An aspartate in a loop, just after a glycine–threonine–glycine stretch, marks this site on a 4-vinyl reductase (4VR) domain-containing protein from Myxococcota. The binder is an antibody Fv, numbered sequentially along each chain. Every structure and outcome here comes from computation, and no affinity has been measured.

Target sequence: MATGAAEVGKVKGSAVTSRVRYIREHADEAVYQSIKEQLAPAHRALLDTGILPHAWVPFELFVDLNVNADAVLGTGDLSLCREMGRFGATVTLPTLYRIFLRLGSVGFILRKASRLWSVHYDSGALEVEMGDHRARLTIRDLDTPHPAHCLSVTGWAEGAGSLTGAKMDRAEETRCRTRGDPACQIEVAWRD

Starting antibody: VH: EVQLQQSGPDLVKPGASVKISCKTSGYNFTVHPMHWVKQSHGKSLEWIGGINIVLGTPSYNQKFKDKATMTVDKSSSTGYMELRSLTSEDSAVYYCTRLRIDGSSGEVVEYWGQGTLVTVSS VL: DIQMTQTTSSLSASLGDRVTITCSASQGNNYMVNWYQQKPDGTVKLLIYYASRLQSGVPSRFSGSGSGTDYSLTISNLEPEDIATYYCQQFKNGRLTFGGGTKLEIK

Modelled complex:
């Protein structure tokens, strides 16, 4: 009985295809197939039909794929989700956009990500508060938060910041809705 | 039904080695890492190490890195932990354990072996 | 490596009491902070995962809380079957780090 689709959040297909790419580049097709076998049948079916990067797909597919990739290729504590998020930053940014990012600051990139949140998610918002070589990212009002996603955004912030050439000294989530906090908050710090 | 079946108890002499097995049945052996835990009589649980099955990559607690060696045999769905240069401090029950996170609910499901008693006596 | 510290090794309480057991992590921001019960016969059970979520089949008198580096387990109405040793545990970067345990005894 899968009747909750209308109430379920959506994510851009590129979030999913970047994870499939990660799996194939860090393992092989047989491992990818074994990960797919662990997914809910509906999620496996969506992957089998092919995900278009510009299409909207269920947020739960993204979570299911990240959790099972971590179980098979990672350490089983969702820590691979951070690495896959970092990888996602490097493969989803266009080459021309990367040229402008090398001329910008970490703050510029993070504020850009804030303005583009609704391109990638159909709910929630990303707020950025800047300090001296540090920033606080706050994810608000996401329909169904999950630790795998929280870690993925943390890794994305680290990866995106690194594209400027900065050394990212800190990227960690300090508050999380999945633990009962009012919002998910990620702290980043860097050196030029 | 998921089971982690460990090898039986061992009585060994100081200086010898022992190899404990942990066979997984009831689900895909390669899906989750395997961990080993020590508990001496009346003492706390201590993590020895964990091993990723697909990559074969071990991580050890620093306390045990010169004592324990973890390996896996995918064809028999069995993990192993060898303890070397045994002393009386190594007398303990040793457990294998595996944790699984459900991809949709986020529920954690844990599996523990029954434990293997190792007794080191002179 | 991450260390999990339970500074109270033994705790005495009366039946019906509200009991709180604490745990500090040397590094915070971990989603996989768990609480385990080990009965006197050696049986180990998972009680709480993700710091605050109750495992299926565990009585609702058990609850967990905490974030960052500081975590607690609470038993709201102590019963005789709750006499056990309680361990906090962090699962991070492939490492399972147990606290030293807190033995709960009846006065």
């Amino acid at each position: 009985m899968a009747t909750g689709a209308a109430e379920v959040g959506k994510v851009k297909g590129s979030a999913v295809t970047s994870r499939v790419r990660y799996i194939r580049e860090h393992a092989d097709e047989a491992v990818y197939q074994s990960i797919k076998e662990q997914l809910a049948p509906a999620h496996r079916a969506l992957l089998d039909t092919g995900i278009l990067p510009h299409a909207w797909v269920p947020f739960e597919l993204f979570v299911d794929l990240n959790v099972n990739a971590d179980a098979v290729l990672g350490t089983g504590d969702l820590s691979l989700c951070r690495e896959m998020g970092r990888f996602g930053a490097t493969v989803t940014l266009p080459t021309l956009y990367r040229i402008f990012l090398r001329l910008g600051s970490v703050g510029f990139i993070l504020r850009k990500a804030s303005r583009l949140w609704s391109v990638h998610y159909d709910s929630g918002a990303l707020e950025v508060e800047m300090g001296d070589h540090r920033a606080r990212l706050t994810i608000r009002d996401l329909d169904t938060p999950h630790p795998a996603h929280c870690l993925s955004v943390t890794g994305w912030a680290e990866g995106a910041g690194s594209l400027t050439g900065a050394k990212m000294d800190r990227a960690e989530e300090t508050r999380c809705r999945t633990r009962g906090d009012p919002a998910c908050q990620i702290e980043v710090a860097w050196r030029d | 039904e998921v089971q982690l079946q460990q090898s039986g108890p061992d009585l060994v002499k100081p200086g010898a080695s022992v190899k404990i097995s942990c066979k997984t049945s009831g689900y895909n052996f390669t899906v989750h890492p395997m961990h080993w835990v020590k508990q001496s009589h009346g003492k706390s649980l201590e993590w020895i190490g964990g091993i990723n099955i697909v990559l074969g990559t071990p991580s050890y607690n620093q306390k045990f890195k010169d004592k324990a060696t973890m390996t896996v045999d995918k064809s028999s769905s069995t993990g192993y932990m060898e303890l070397r240069s045994l002393t009386s401090e190594d007398s303990a029950v040793y457990y294998c354990t595996r944790l699984r996170i459900d991809g949709s609910s986020g529920e954690v499901v844990e599996y523990w072996g029954q434990g293997t008693l190792v007794t080191v006596s002179s | 490596d991450i260390q999990m510290t339970q500074t109270t090794s033994s705790l005495s309480a009366s039946l019906g009491d509200r009991v709180t057991i604490t745990c500090s992590a040397s590094q915070g921001n971990n989603y996989m902070v768990n609480w385990y019960q080990q009965k006197p016969d050696g049986t180990v059970k998972l009680l709480i995962y993700y710091a605050s979520r109750l495992q299926s089949g565990v009585p609702s008198r058990f609850s967990g809380s905490g974030s960052g580096t500081d975590y607690s387990l609470t038993i709201s109405n102590l019963e005789p079957e709750d006499i056990a040793t309680y361990y906090c545990q962090q699962f991070k970067n492939g490492r399972l780090t147990f606290g030293g345990g807190t033995k709960l005894e009846i006065k």

That aspartate is the target's D77, and light-chain M32, F91 and N93 initially gather around it. Each mutant is compared with the parent sequence, meaning the best design so far.

What happens with light-chain Y50W and F91E, when Y50 only grazes the target's L78 and F91 rests on its G76 and D77? Predicted binding is improved, and both substitutions are kept. W50 lies against the target's L78 and P147, while light-chain S52 and N93 gain hydrogen bonds. E91 puts a negative charge beside the target's D77, so the larger tryptophan ring seems the likelier benefit, though the two are not tested apart.

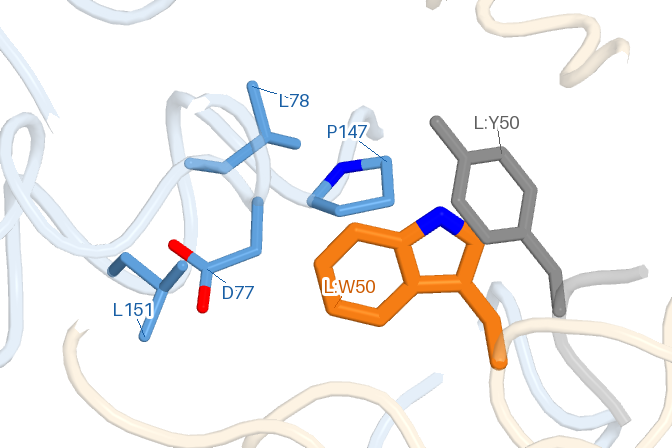
Light-chain Y50W near target D77, L78, P147 and L151, with the old side chain gray, the new one orange and target residues blue. These views use one predicted model apiece and draw its polar contacts as dashes; the text follows the consensus of the predictions, so the two can differ.

Heavy-chain P33 sits on the target's T75 and G76, and heavy-chain S104 brushes its H146. How do P33A and S104L fare? The modelled interface deteriorates. L104 reaches the target's E60 and D64, but A33 keeps only T75, and light-chain N93 loses its new bond to the target's S79. Removing a rigid proline or putting a greasy side chain among acids could each be costly.

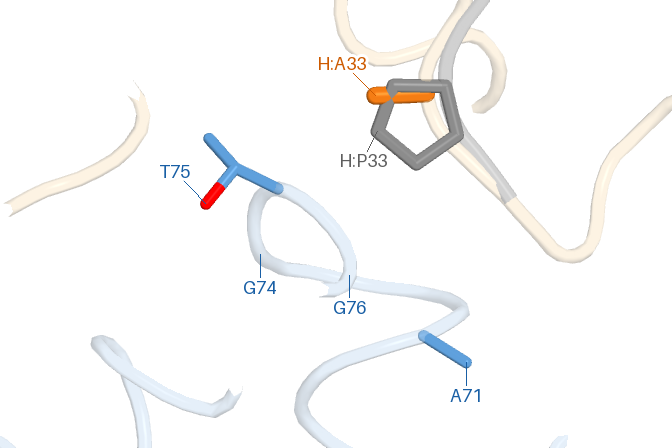
Heavy-chain P33A beside target A71, G74, T75 and G76.

What about heavy-chain H32G and S104Y with light-chain N30S? H32 leans on the target's A71, while S104 and N30 skim its H146 and R179, respectively. The result is a predicted gain, and all three enter the parent sequence. Y104 meets the target's E60 and V63 and makes a backbone hydrogen bond to H146. Heavy-chain G32 and I101 bond backbone to backbone with the target's A71 and G76, although S30 has no steady contact and some other contacts lapse. Glycine may let the backbones approach while tyrosine covers a partly polar surface, but the credit is shared.

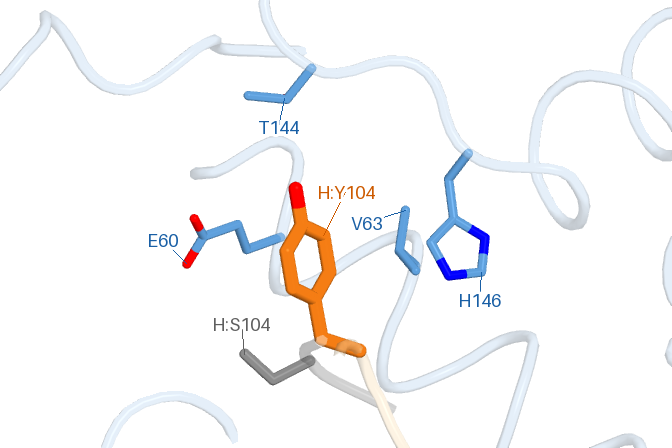
Heavy-chain S104Y with target E60, V63, T144 and H146.

Heavy-chain D102 hardly reaches the target's V67, whereas light-chain W50 covers its L78 and P147. What follows from D102T and W50Y? Predicted binding is essentially unchanged, and the parent stays. T102 remains peripheral, Y50 moves to the target's T178, and heavy-chain R100 settles on the target's G76. Either both substitutions matter little or their effects cancel.

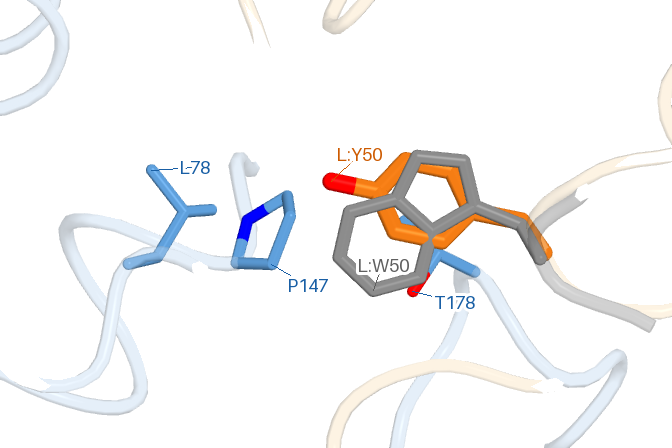
Light-chain W50Y near target L78, P147 and T178.

How does the antibody respond to heavy-chain N28L and L99Y, at positions just touching the target's Q38 and G76, respectively? The predicted loss is large. Both new side chains make fuller contact with those residues, but the pose shifts. Heavy-chain I101 loses its hold on the target's G76 and L78, light-chain N29 loses its bond to the target's E172, and heavy-chain E107 approaches the like-charged target D70. Added bulk may lever the antibody out of place.

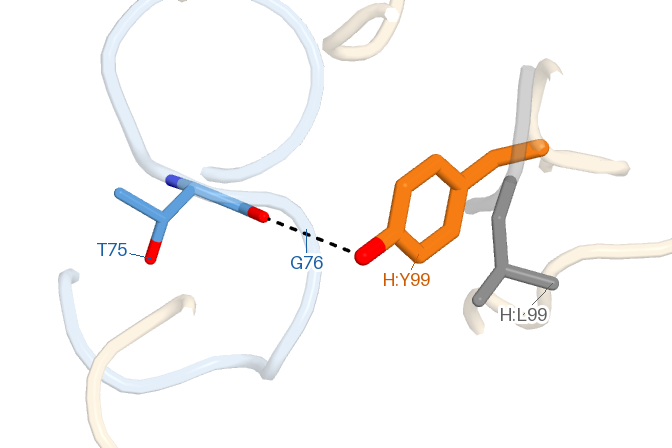
Heavy-chain L99Y beside target T75 and G76.

Heavy-chain V31 contacts the target's Q38 and V72, heavy-chain P33 its T75, and light-chain N93 makes a backbone hydrogen bond to its D77. Where do V31R, P33L and N93T lead? They are expected to reduce affinity sharply. No reliable pose emerges, so there are no new contacts to interpret. Arginine and leucine may be too large for these spots, but no single cause can be picked out.

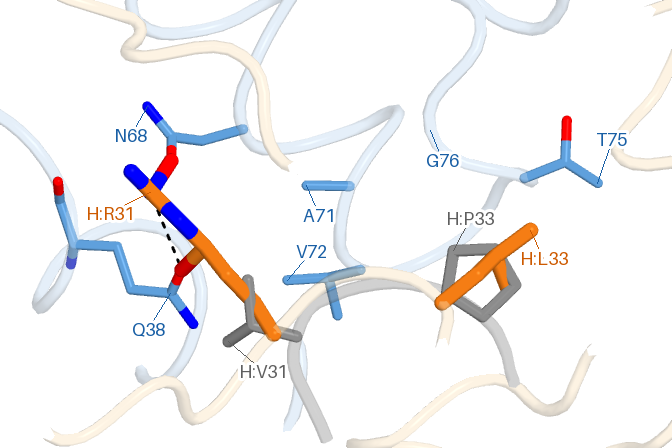
Heavy-chain V31R and P33L with target Q38, A71, V72 and T75.

What do light-chain Y31N, E91D and G94R do? Y31 lies on the target's S79 and L151, E91 adjoins its D77, and the G94 backbone bonds to that same aspartate. Predicted binding is greatly reduced, and the complex cannot be modelled with confidence. Arginine might seem a natural partner for aspartate, but it could disturb a turn that needs glycine. Losing the tyrosine ring may also hurt.

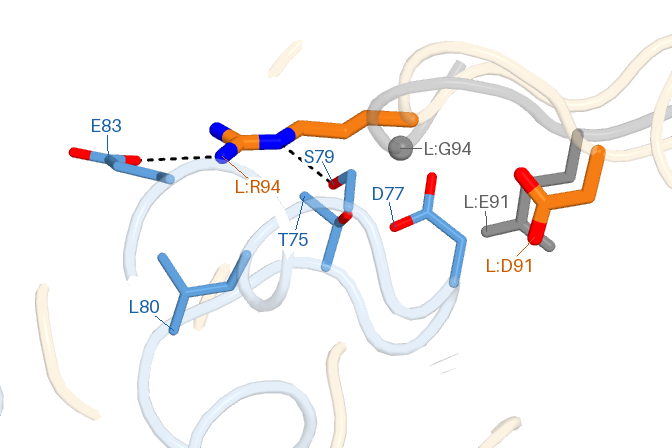
Light-chain G94R and E91D near target T75, D77, S79 and E83.

What if heavy-chain Y104S and light-chain W50Y and E91F restore three original residues? In the parent, Y104 engages the target's E60, V63 and H146, W50 its L78 and P147, and E91 its D77. The modelled interface deteriorates. F91 regains the target's G76 and Y50 retains P147, but S104 merely grazes D64. Since W50Y appeared earlier in a neutral mutant, the shrinkage at heavy-chain 104 is a plausible cause, though unproven.

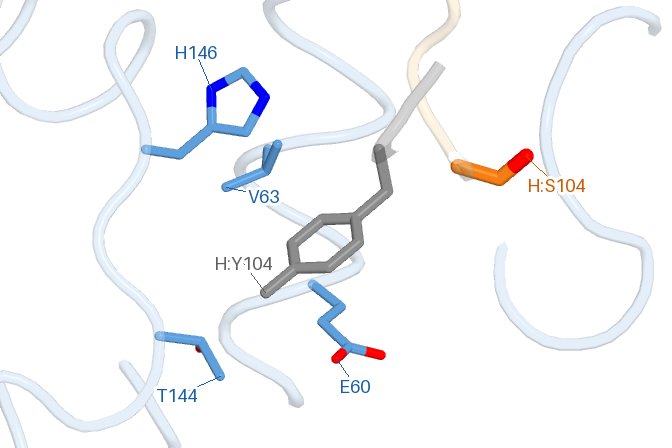
Heavy-chain Y104S with target E60, V63, T144 and H146.

Heavy-chain N52 hydrogen-bonds to the target backbone at V72 and G74, and light-chain Y31 rests on the target's S79 and L151. What comes of N52Y with Y31R? A large predicted loss follows, with no dependable pose. Tyrosine probably cannot reproduce the short amide's bonds, and arginine may sit poorly against leucine.

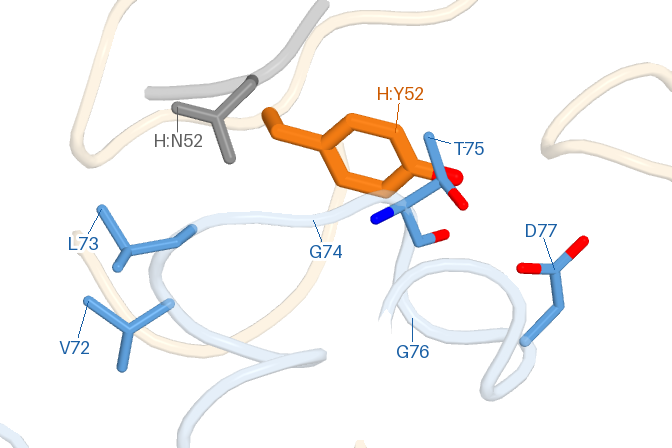
Heavy-chain N52Y, overlaid on the parent's pose, along target V72, L73, G74 and T75.

How does heavy-chain G103D combine with light-chain N93V and G94L? G103 lightly touches the target's D64, V67, N68 and H146, while N93 and G94 both make backbone bonds to its D77. The modelled interface deteriorates severely, leaving the pose uncertain. The new aspartate could repel the target's D64, or the hydrophobic pair could distort the light-chain turn.

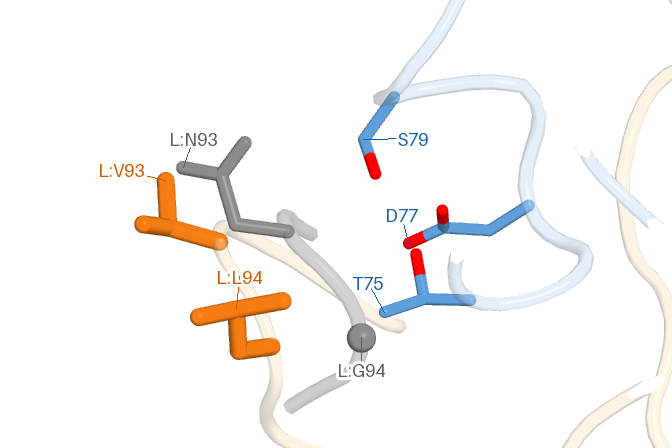
Light-chain N93V and G94L, overlaid on the parent's pose, near target T75, D77 and S79.

Heavy-chain R100 skirts the target's A71 and G76, and light-chain G94 bonds to its D77. What is the effect of R100L and G94P? The pair is expected to reduce affinity greatly, and no convincing pose is found. Proline lacks a backbone NH and restricts the chain's shape, which could break the bond at G94, though the arginine's removal may contribute.

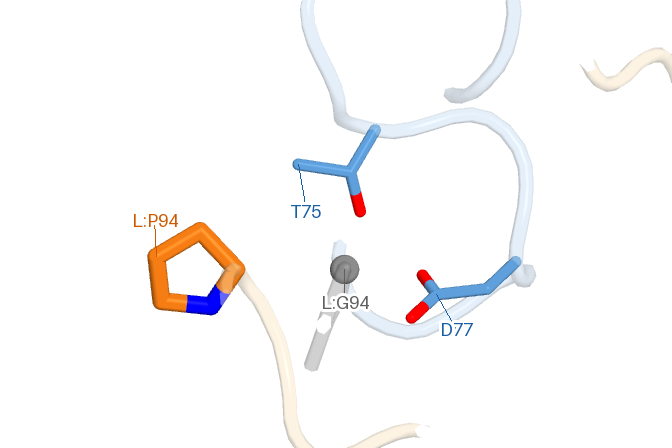
Light-chain G94P beside target T75 and D77.

And light-chain N29I, N93Y and G94T, replacing residues that hydrogen-bond to the target's E172 (N29) and D77 (N93 and G94)? Predicted binding falls steeply, without a trustworthy pose. Isoleucine's side chain cannot bond to glutamate. Every mutant replacing G94 has also suffered a large predicted loss, suggesting a need for glycine, although each carries other substitutions.

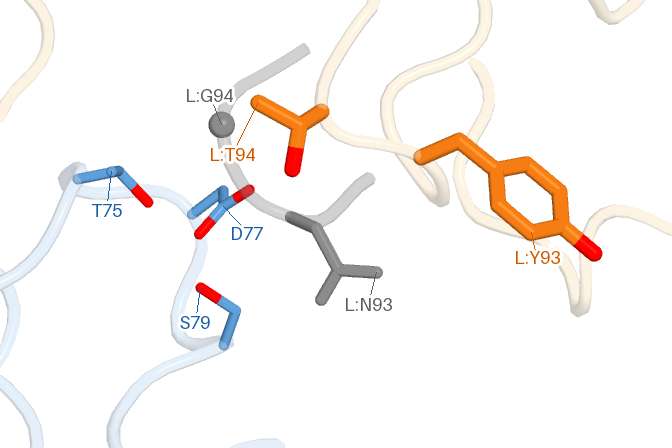
Light-chain G94T and N93Y near target T75, D77 and S79.

What happens when two tyrosines change, through heavy-chain Y104M and light-chain Y31L? The first contacts the target's E60, V63 and H146, the second its S79 and L151. Predicted binding is about the same, so the parent is retained. M104 makes only glancing contacts, but L31 keeps the target's S79 and L151 and adds D77, while light-chain N93 regains its bond to the target's S79. Neither ring appears indispensable, though a gain at one position could mask a loss at the other.

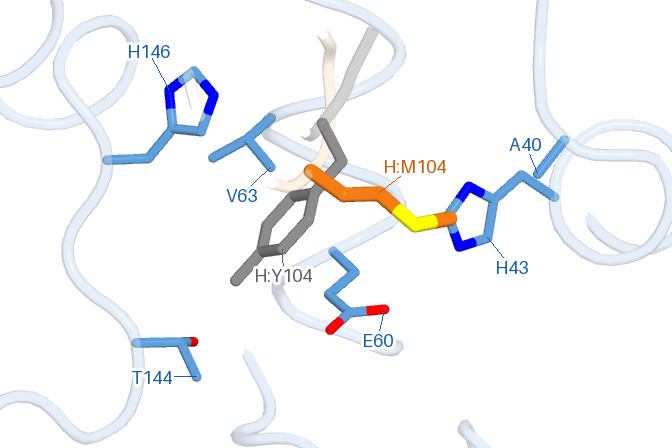
Heavy-chain Y104M among target A40, H43, E60 and H146.

How does heavy-chain N52Y fare alongside light-chain Y31F? Again, N52 bonds to the target's V72 and G74, and Y31 covers its S79 and L151. The predicted loss is large, and the pose is unresolved. Phenylalanine removes only a hydroxyl, and leucine was tolerated there, so suspicion falls on N52Y, now shared by two mutants with severe predicted losses.

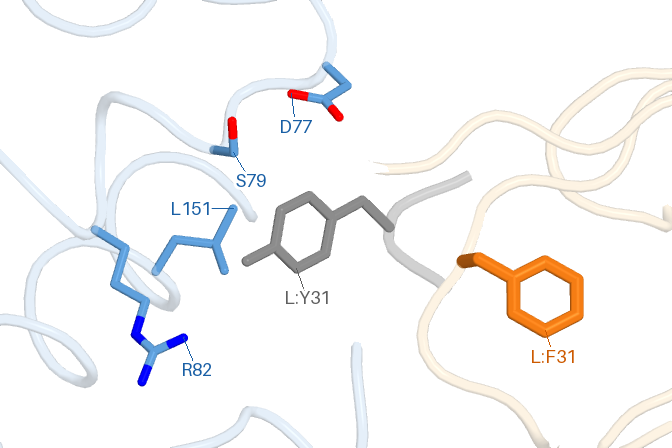
Light-chain Y31F near target D77, S79, R82 and L151.

What results from heavy-chain D102T and light-chain E91I, with D102 grazing the target's V67 and E91 against its D77? They are expected to enhance affinity, and both are kept. I91 stays against the target's D77 without the like charge, and T102 still makes little contact. Heavy-chain R100 and G103 engage the target's G76 and H146, respectively, and light-chain W50 reaches its R179. Relief of repulsion is a reasonable explanation, but D102T also removes an acid and may share the credit.

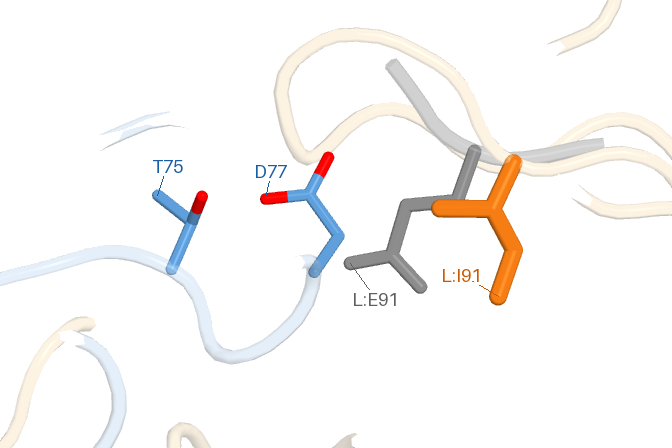
Light-chain E91I beside target T75 and D77.

This last mutant is the best overall, with a confidently modelled interface and predicted binding far better than at the start. It carries heavy-chain H32G, D102T and S104Y and light-chain N30S, Y50W and F91I.

Final antibody: VH: EVQLQQSGPDLVKPGASVKISCKTSGYNFTVGPMHWVKQSHGKSLEWIGGINIVLGTPSYNQKFKDKATMTVDKSSSTGYMELRSLTSEDSAVYYCTRLRITGYSGEVVEYWGQGTLVTVSS VL: DIQMTQTTSSLSASLGDRVTITCSASQGNSYMVNWYQQKPDGTVKLLIYWASRLQSGVPSRFSGSGSGTDYSLTISNLEPEDIATYYCQQIKNGRLTFGGGTKLEIK

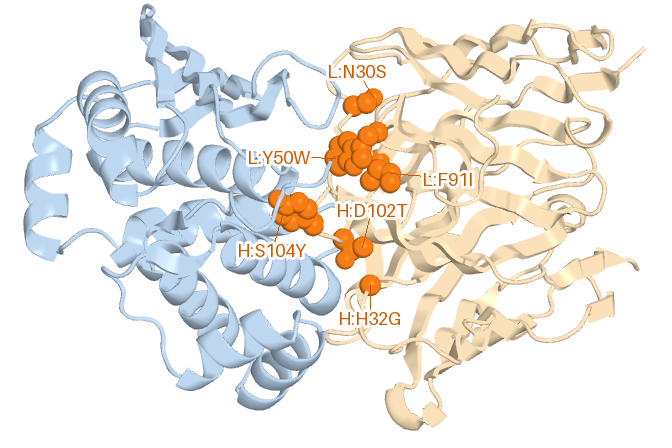
The final complex, with the target pale blue, the antibody pale orange and side chains that differ from the start as orange spheres.

The predictions favor a binder that follows the target's A71–L78 stretch closely, with many hydrogen bonds involving backbone atoms. On the heavy chain, that means glycine at 32, proline at 33, a short amide at 52 and isoleucine at 101. On the light chain, it means N93 and G94 bonding to the target's D77, with an uncharged, hydrophobic residue at 91.

Around that core, they favor a large side chain at heavy-chain 104 near the target's E60, an aromatic ring at light-chain 50 over its P147, and tyrosine or leucine at light-chain 31 against its L151. Light-chain N29 and K92 supply a hydrogen bond and a salt bridge to the target's E172. The models caution against bulk at heavy-chain 52 or 99, replacing light-chain G94, and leaving an acid beside the target's D77, though each lesson comes from substitutions made in combination.